# Substitutions at a nanobody interface with 5-carboxymethyl-2-hydroxymuconate isomerase

A site that mixes helix with loop, and polar groups with hydrocarbon, poses a double problem: a binder must cover the apolar surface while compensating each polar group that it strips of water. Here that site belonged to 5-carboxymethyl-2-hydroxymuconate isomerase from the SAR116 cluster, and the binder was a nanobody (VHH).

Target sequence: MPHTDIKYTSDLEIDIKALMLAIESIILDLDPTAGVCKSRAMKIDEYHHSHINTELRMYATKERDIELINQLTTRVDQKTKSLMRSAAHVTVKLDFTPLPYLTGFFDPSDSN

Starting nanobody: EVQLVESGGGLVQAGGSLRLSCVASGIIADFYHPAWYRQPPGNERDWVATIFGERIKYADSVKGRFTVSRDNAKNTLYLQMNSLEPEDTATYYCWDRLRSIWGQGTLVTVSS

Folding the sequences together gives this model.
């Protein structure tokens, strides 16, 4: 169920695919009960000040306590910086998704 | 339609061993970070272990006693359980994270 949204300014040369994979690995390492991590990134051509903004969204569970939150945001921040080749603002945010929340895997071939 | 079928459960004396299997059938391209769970009688389903990439993470209660492996050619996950204790009594489930599907479970009973 975790979602990762990354917005980064077009002046940054960053391996965004590597970052998305690393974030998924960090999430599963800290919470092995997490569902499929879905990630997307947007390259932003019109911006003010160079930046990369990563937003993590997931619903609250007992496993997702304050210690997990602190480690998750810290490790994502550190990994992001390790992939950066130039100076920019880095923001990592985690939001809990309020209920109601409907999610699932859909495969049209299973309609039989 | 995708189905997971666990097998290998049964009655065993404390200190004994069992090997559980989970076979995926139907259209499965791959397991995405698959996991083993267990549900003790009258309790919630508990996480046991997850395979993600080349790493495996275990719940503290089973570390050193349980080993997870996979055979990609057979679409099969294994759970080797050694040094079983009465507290390991549960219905064991495998879980496909990509599709969020469960098997029917296999009962393991550990007698003292």
């Amino acid at each position: 169920m975790p979602h990762t949204d990354i917005k980064y300014t077009s002046d940054l040369e960053i391996d965004i695919k590597a970052l998305m994979l690393a974030i998924e690995s960090i999430i599963l390492d800290l919470d092995p009960t997490a569902g499929v991590c879905k990630s997307r990134a947007m390259k932003i051509d019109e911006y003010h000040h160079s930046h990369i903004n990563t937003e993590l969204r997931m619903y609250a569970t007992k496993e997702r306590d304050i210690e997990l939150i602190n480690q998750l945001t810290t490790r994502v921040d550190q990994k992001t910086k390790s992939l950066m080749r130039s100076a920019a603002h880095v923001t990592v945010k985690l939001d809990f998704t309020p209920l109601p929340y409907l999610t699932g895997f859909f495969d049209p071939s299973d309609s039989n | 339609e995708v189905q997971l079928v666990e097998s290998g459960g049964g009655l065993v004396q404390a200190g004994g061993s069992l090997r559980l299997s989970c076979v995926a059938s139907g259209i499965i391209a791959d397991f995405y970070h698959p996991a083993w769970y267990r549900q003790p009688p009258g309790n919630e389903r508990d996480w046991v272990a997850t395979i993600f990439g080349e790493r495996i993470k275990y719940a503290d209660s089973v570390k050193g006693r349980f080993t997870v492996s996979r055979d990609n050619a057979k679409n099969t996950l294994y759970l080797q359980m050694n040094s079983l204790e009465p507290e390991d009594t549960a219905t064991y489930y495998c879980w496909d994270r990509l599709r969020s599907i469960w098997g029917q479970g296999t009962l393991v009973t550990v007698s003292s």

All structures and binding outcomes were predicted by computer, not measured. Residues are numbered sequentially along each chain, without an antibody numbering scheme. A script made each mutant from the best design so far, the incumbent.

## The CDR loops

H33S/I56L altered CDR1 and CDR2 of the starting design, which had no reliable pose from which to read contacts. Its effect was to reduce predicted binding. The mutant could not be placed either, so no contact explained the decline.

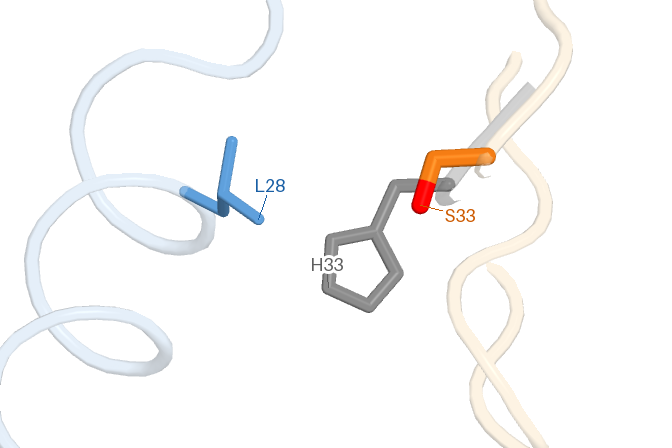
H33S near target Leu28, with the old side chain in gray, the new one in orange and the target in blue. Each close-up shows one of several predicted models, with close polar atoms joined by dashes; a bond that most other predictions lack is treated as absent in the text.

T50Y/R97T changed CDR2 and CDR3 residues whose partners were likewise unknown. Set against the incumbent, its modelled binding was inferior. The pose remained uncertain, and the added bulk could not be separated from the lost charge.

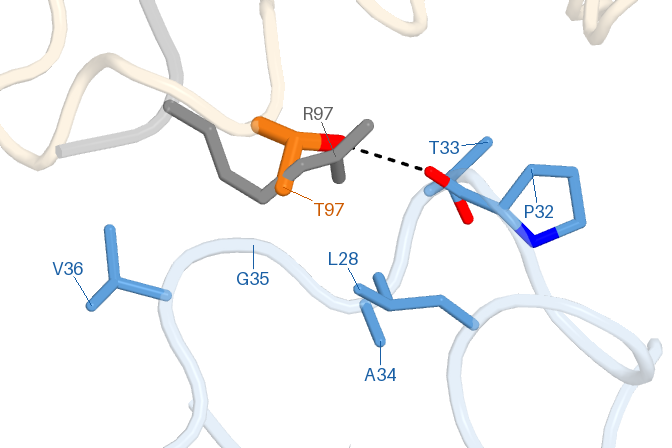
R97T with target Leu28 and Pro32 through Val36.

R55Q/W95S replaced two large side chains, neither with assignable contacts. Carrying this pair, the binder was expected to attach less firmly. Again, no dependable pose emerged to suggest why.

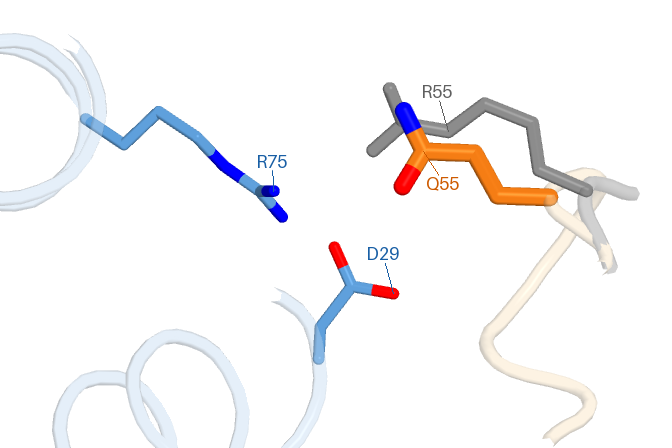
R55Q with target Asp29 and Arg75, the old binder superposed on the new pose.

R55L/I56K/L98T altered two CDR2 residues and one in CDR3, all without established partners. With these installed, the nanobody was predicted to be a superior binder, and it became the incumbent. A defined pose appeared, in which Leu55 lay against target Leu28 and Asp29, Thr98 met target Phe105, and Lys56 made no persistent contact. Pairing two leucines plausibly buried apolar surface, although no substitution could be credited alone.

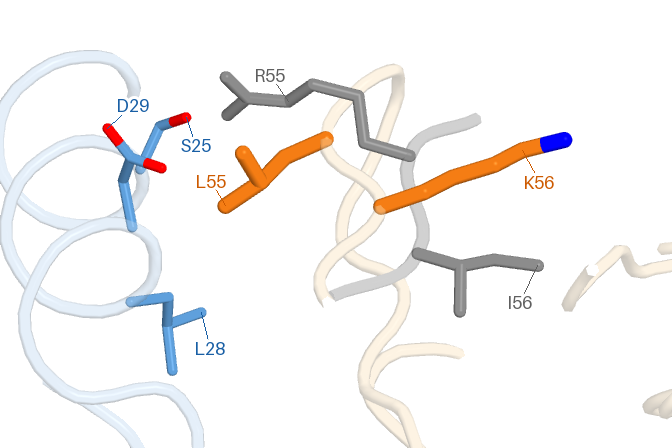
R55L/I56K with target Ser25, Leu28 and Asp29.

## CDR2 and CDR3 against the target helix and loops

L55M/R97E replaced the leucine on target Leu28 and Asp29, together with an arginine that hydrogen-bonded to the backbone of target Pro32 and Ala34 and rested on Gly35 and Val36. The resulting interface was predicted to be far less stable. No reliable pose survived. Glutamate cannot donate hydrogen bonds to backbone carbonyls, which may have contributed.

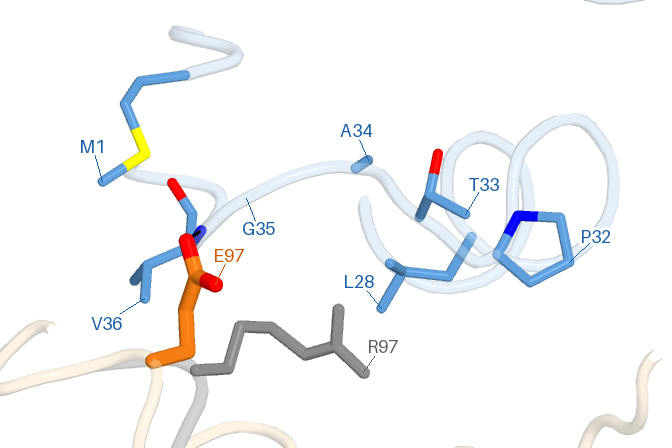
R97E with target Met1, Leu28 and Pro32 through Val36.

K57I/R97F removed the same arginine and Lys57, which touched target Pro32 and engaged target Asp29 through a salt bridge and a backbone hydrogen bond. The pair sharply reduced computed binding. The new contacts were uncertain, but neither hydrocarbon side chain could have reproduced those polar bonds.

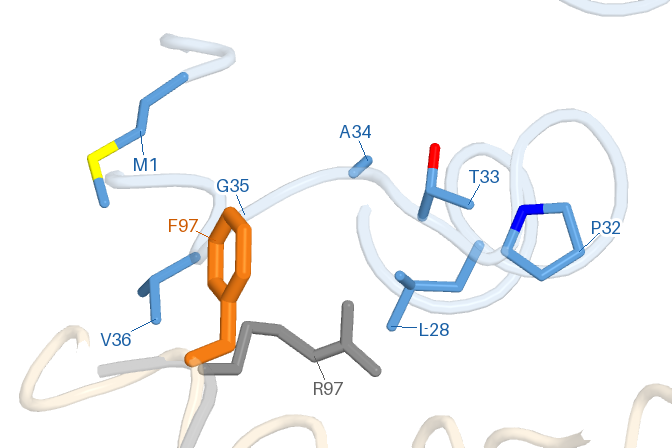
R97F superposed on the incumbent's pose, with target Met1, Leu28 and Pro32 through Val36.

T50K/L55T/T98L changed Thr50, which hydrogen-bonded to the backbone of target Pro32, along with Leu55 on target Leu28 and Asp29 and Thr98 on target Phe105. Compared with the incumbent, its predicted binding was far inferior. The mutant had no settled pose. Lysine may have been too long for position 50, and the other substitutions could also have disturbed packing.

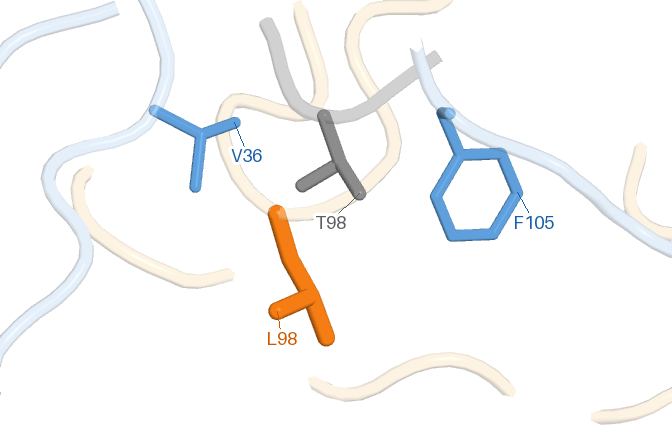
T98L with target Val36 and Phe105.

F52I/L55T/R99S again replaced Leu55, now with Phe52, which covered target Leu21, Glu24, Ser25 and Leu28, and Arg99, which met target Phe105 and formed a salt bridge to Asp107. Carrying these, the binder was expected to attach much less firmly. It could not be confidently positioned, perhaps because the smaller side chains covered too little surface.

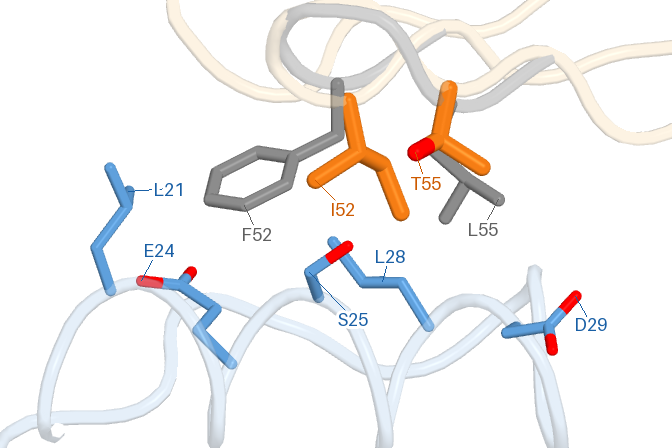
F52I/L55T superposed on the incumbent's pose, with target Leu21, Glu24, Ser25, Leu28 and Asp29.

G53L/S100M enlarged Gly53, which had no steady partner, and Ser100, which grazed target Met1. With both installed, the nanobody was modelled as a superior binder and was carried forward. Leu53 brushed target Ser25, and Met100 lightly touched target Met1, Gly104 and Phe105. Extra peripheral coverage may have outweighed the accompanying loss of the salt bridge between Arg99 and target Asp107, though such faint contacts were weak evidence.

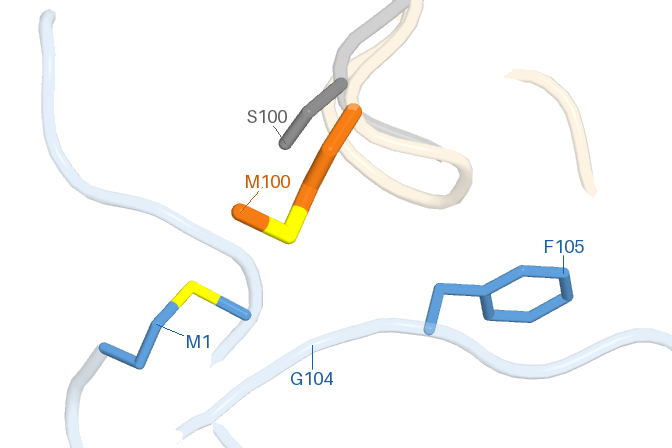
S100M with target Met1, Gly104 and Phe105.

F52R/K57R exchanged the ring on target Glu24, Ser25 and Leu28 and the lysine paired with target Asp29. The computed interface was much less stable afterward. Although both arginines were complementary in charge to the acidic helix, no credible pose remained, suggesting that shape and apolar packing also mattered.

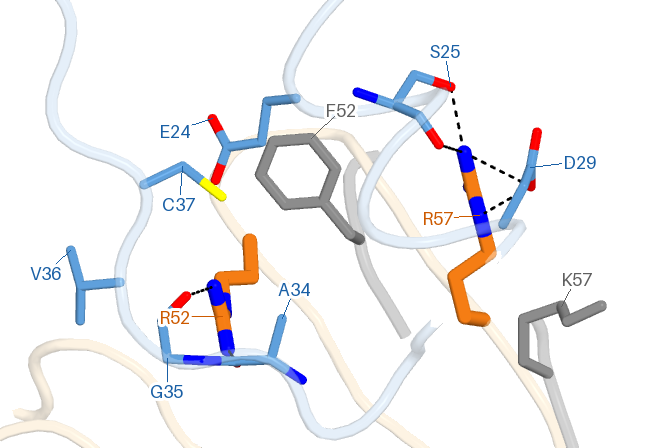
F52R/K57R with target Glu24, Ser25, Asp29 and Ala34 through Cys37.

## Around the target loop from Pro32 to Val36

H33D/T50L/R97P altered His33 on target Val36, Thr50 on target Pro32, and Arg97. In this incumbent, the arginine formed a salt bridge with target Glu24, lay against Leu28 and Val36, and hydrogen-bonded to the backbone of Ala34 and Gly35. The substitutions greatly reduced predicted binding. The pose became indeterminate, plausibly because leucine and proline could not supply the former hydrogen bonds.

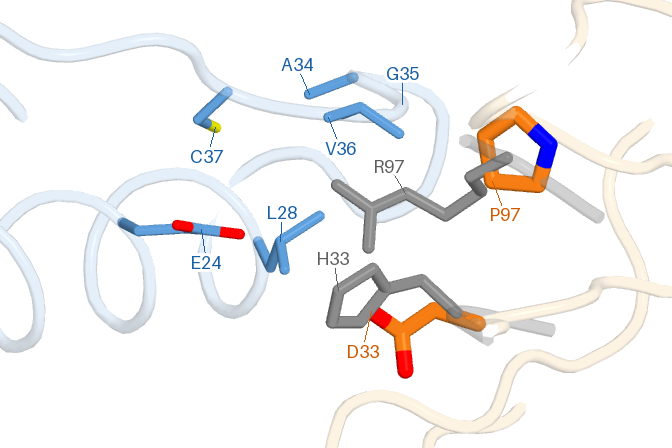
H33D/R97P with target Glu24, Leu28 and Ala34 through Cys37.

L53N/R97K replaced the leucine brushing target Ser25 and the arginine spanning the target's helix and loop. Against the incumbent, its modelled binding was inferior. Asn53 grazed target Leu21, while Lys97 bonded to the backbone of target Pro32 and Ala34 but lacked arginine's salt bridge and packing. A compact ammonium group probably could not reach as many partners as a broad guanidinium.

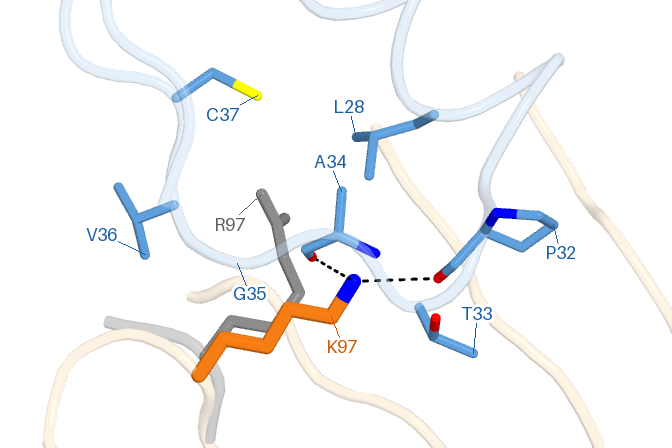
R97K with target Leu28 and Pro32 through Cys37.

T50E/R97K combined the same exchange of arginine with loss of the threonine bonded to target Pro32. Carrying both, the binder was expected to attach far less firmly. Unlike the preceding mutant, it had no reliable pose, which suggested that a carboxylate fitted poorly beside the backbone carbonyl of target Pro32.

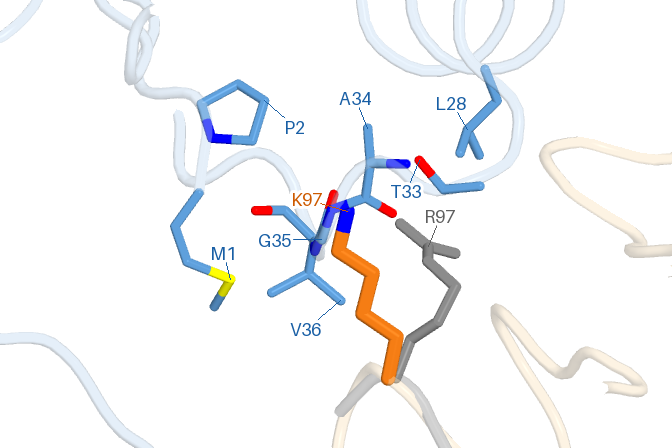
R97K superposed on the incumbent's pose, with target Met1, Pro2, Leu28 and Thr33 through Val36.

I28T/H33S changed binder Ile28, which had no lasting contact, and His33, which rested on target Val36. With these installed, the nanobody was predicted to be a superior binder and became the incumbent. Neither new residue steadily touched the target, so contacts did not explain the gain. H33S had earlier accompanied a decline alongside I56L, leaving its own contribution unresolved.

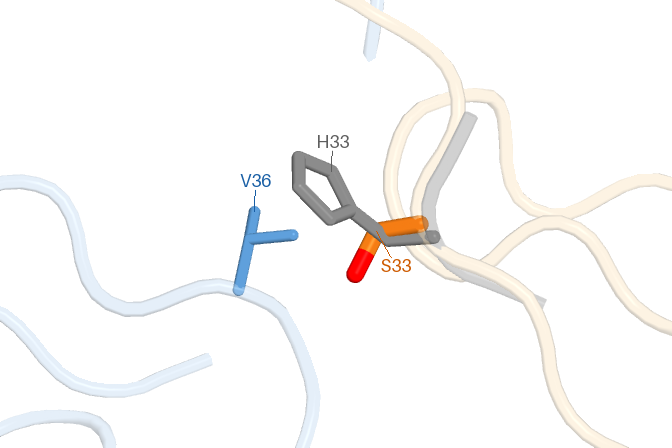
H33S with target Val36.

T50W/R97H put rings in place of the threonine bonded to target Pro32 and the arginine linking target Glu24 to the loop backbone. The modelled interface was far less stable. No trustworthy pose was found; tryptophan may have crowded the loop, while histidine probably lacked the necessary reach and charge.

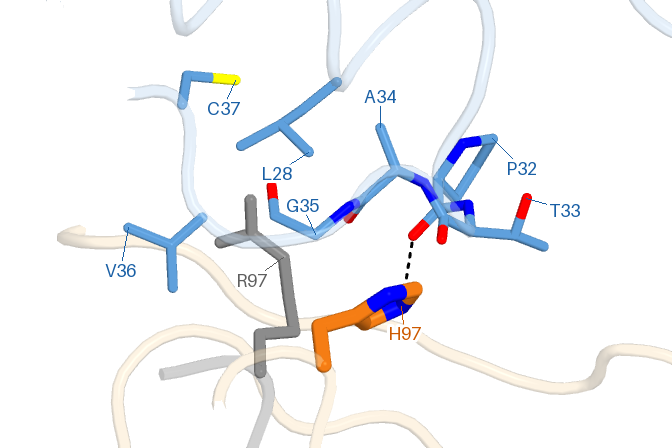
R97H with target Leu28 and Pro32 through Cys37.

## The target's helix face and Phe105

F52Y/R99F added a hydroxyl to the ring on target Glu24, Ser25 and Leu28 and replaced the arginine on target Phe105. The effect was a large reduction in predicted binding. Tyr52 hydrogen-bonded to target Glu24 and the Cys37 backbone while still touching Leu28, and Phe99 met target Phe105. The pose shifted, however: Glu54 gained contact with target Leu21, Leu55 moved from target Leu28 to Leu21 and Ser25, Trp47 left target Thr33, and Thr50 lost its bond to target Pro32. The new contacts apparently did not repay those disrupted.

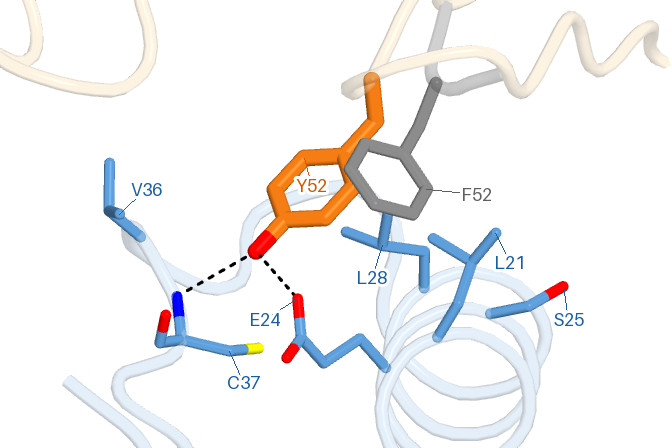
F52Y with target Leu21, Glu24, Ser25, Leu28, Val36 and Cys37.

T50D/T98I replaced the threonines contacting target Pro32 and Phe105, respectively. Set against the incumbent, its computed binding was far inferior. The mutant could not be reliably placed. Like glutamate, aspartate at position 50 would probably confront a carbonyl with negative charge and no hydrogen-bond donor.

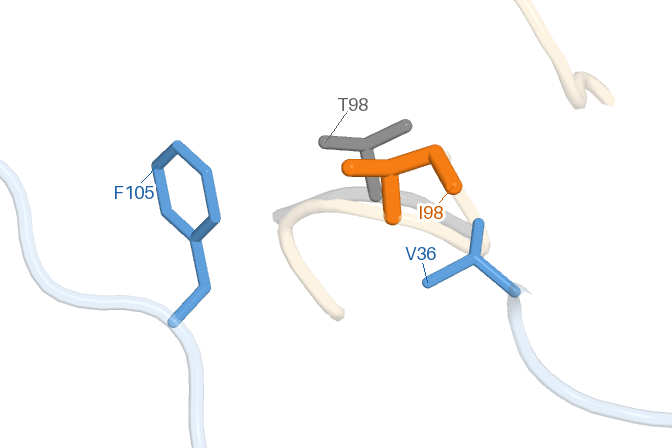
T98I superposed on the incumbent's pose, with target Val36 and Phe105.

L55V/R97Y shortened the leucine on target Leu28 and Asp29 and removed the arginine bonded to target Glu24, Ala34 and Gly35. Carrying these, the binder was expected to attach much less firmly. Its contacts were unresolved, but tyrosine could not have kept the salt bridge, and valine may have fallen short of the helix.

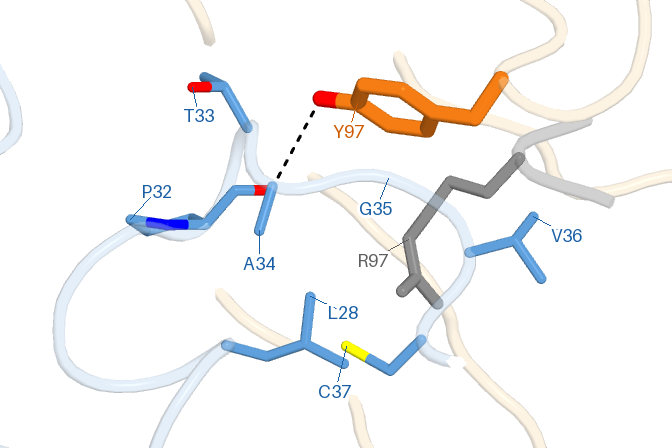
R97Y with target Leu28 and Pro32 through Cys37.

## The whole interface

The best design carried I28T/H33S/G53L/R55L/I56K/L98T/S100M. Its predicted binding was far better than that of the start, and its interface was modelled with moderate confidence.

Final nanobody: EVQLVESGGGLVQAGGSLRLSCVASGITADFYSPAWYRQPPGNERDWVATIFLELKKYADSVKGRFTVSRDNAKNTLYLQMNSLEPEDTATYYCWDRTRMIWGQGTLVTVSS

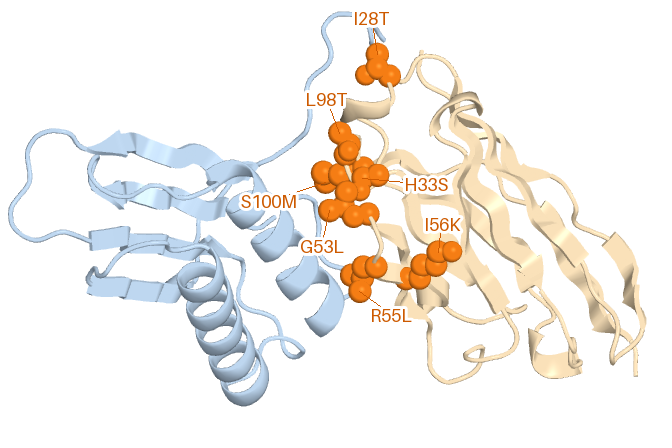
The final complex, with the target in pale blue, the binder in pale orange and side chains that differ from the start as orange spheres.

The predictions favored a binder that combined apolar coverage of the target helix with hydrogen-bond donors for the nearby backbone. Phe52, Leu53 and Leu55 supplied the coverage around target Leu21 and Leu28, and framework Trp47 lay on target Pro32 and Thr33. The preferred donors were a small hydroxyl-bearing residue at 50 for target Pro32, lysine at 57 for target Asp29, and arginine at 97 to join target Glu24 to the loop backbone. At the periphery, Thr98 and Arg99 met target Phe105, and Met100 reached target Met1.

The predictions disfavored bulky or charged residues at 50, shorter residues at 55, and every tested replacement of Phe52, Lys57 or Arg97, even conservative ones. Because substitutions always came in combination, these preferences remained inferences, best supported for keeping threonine at 50 and arginine at 97.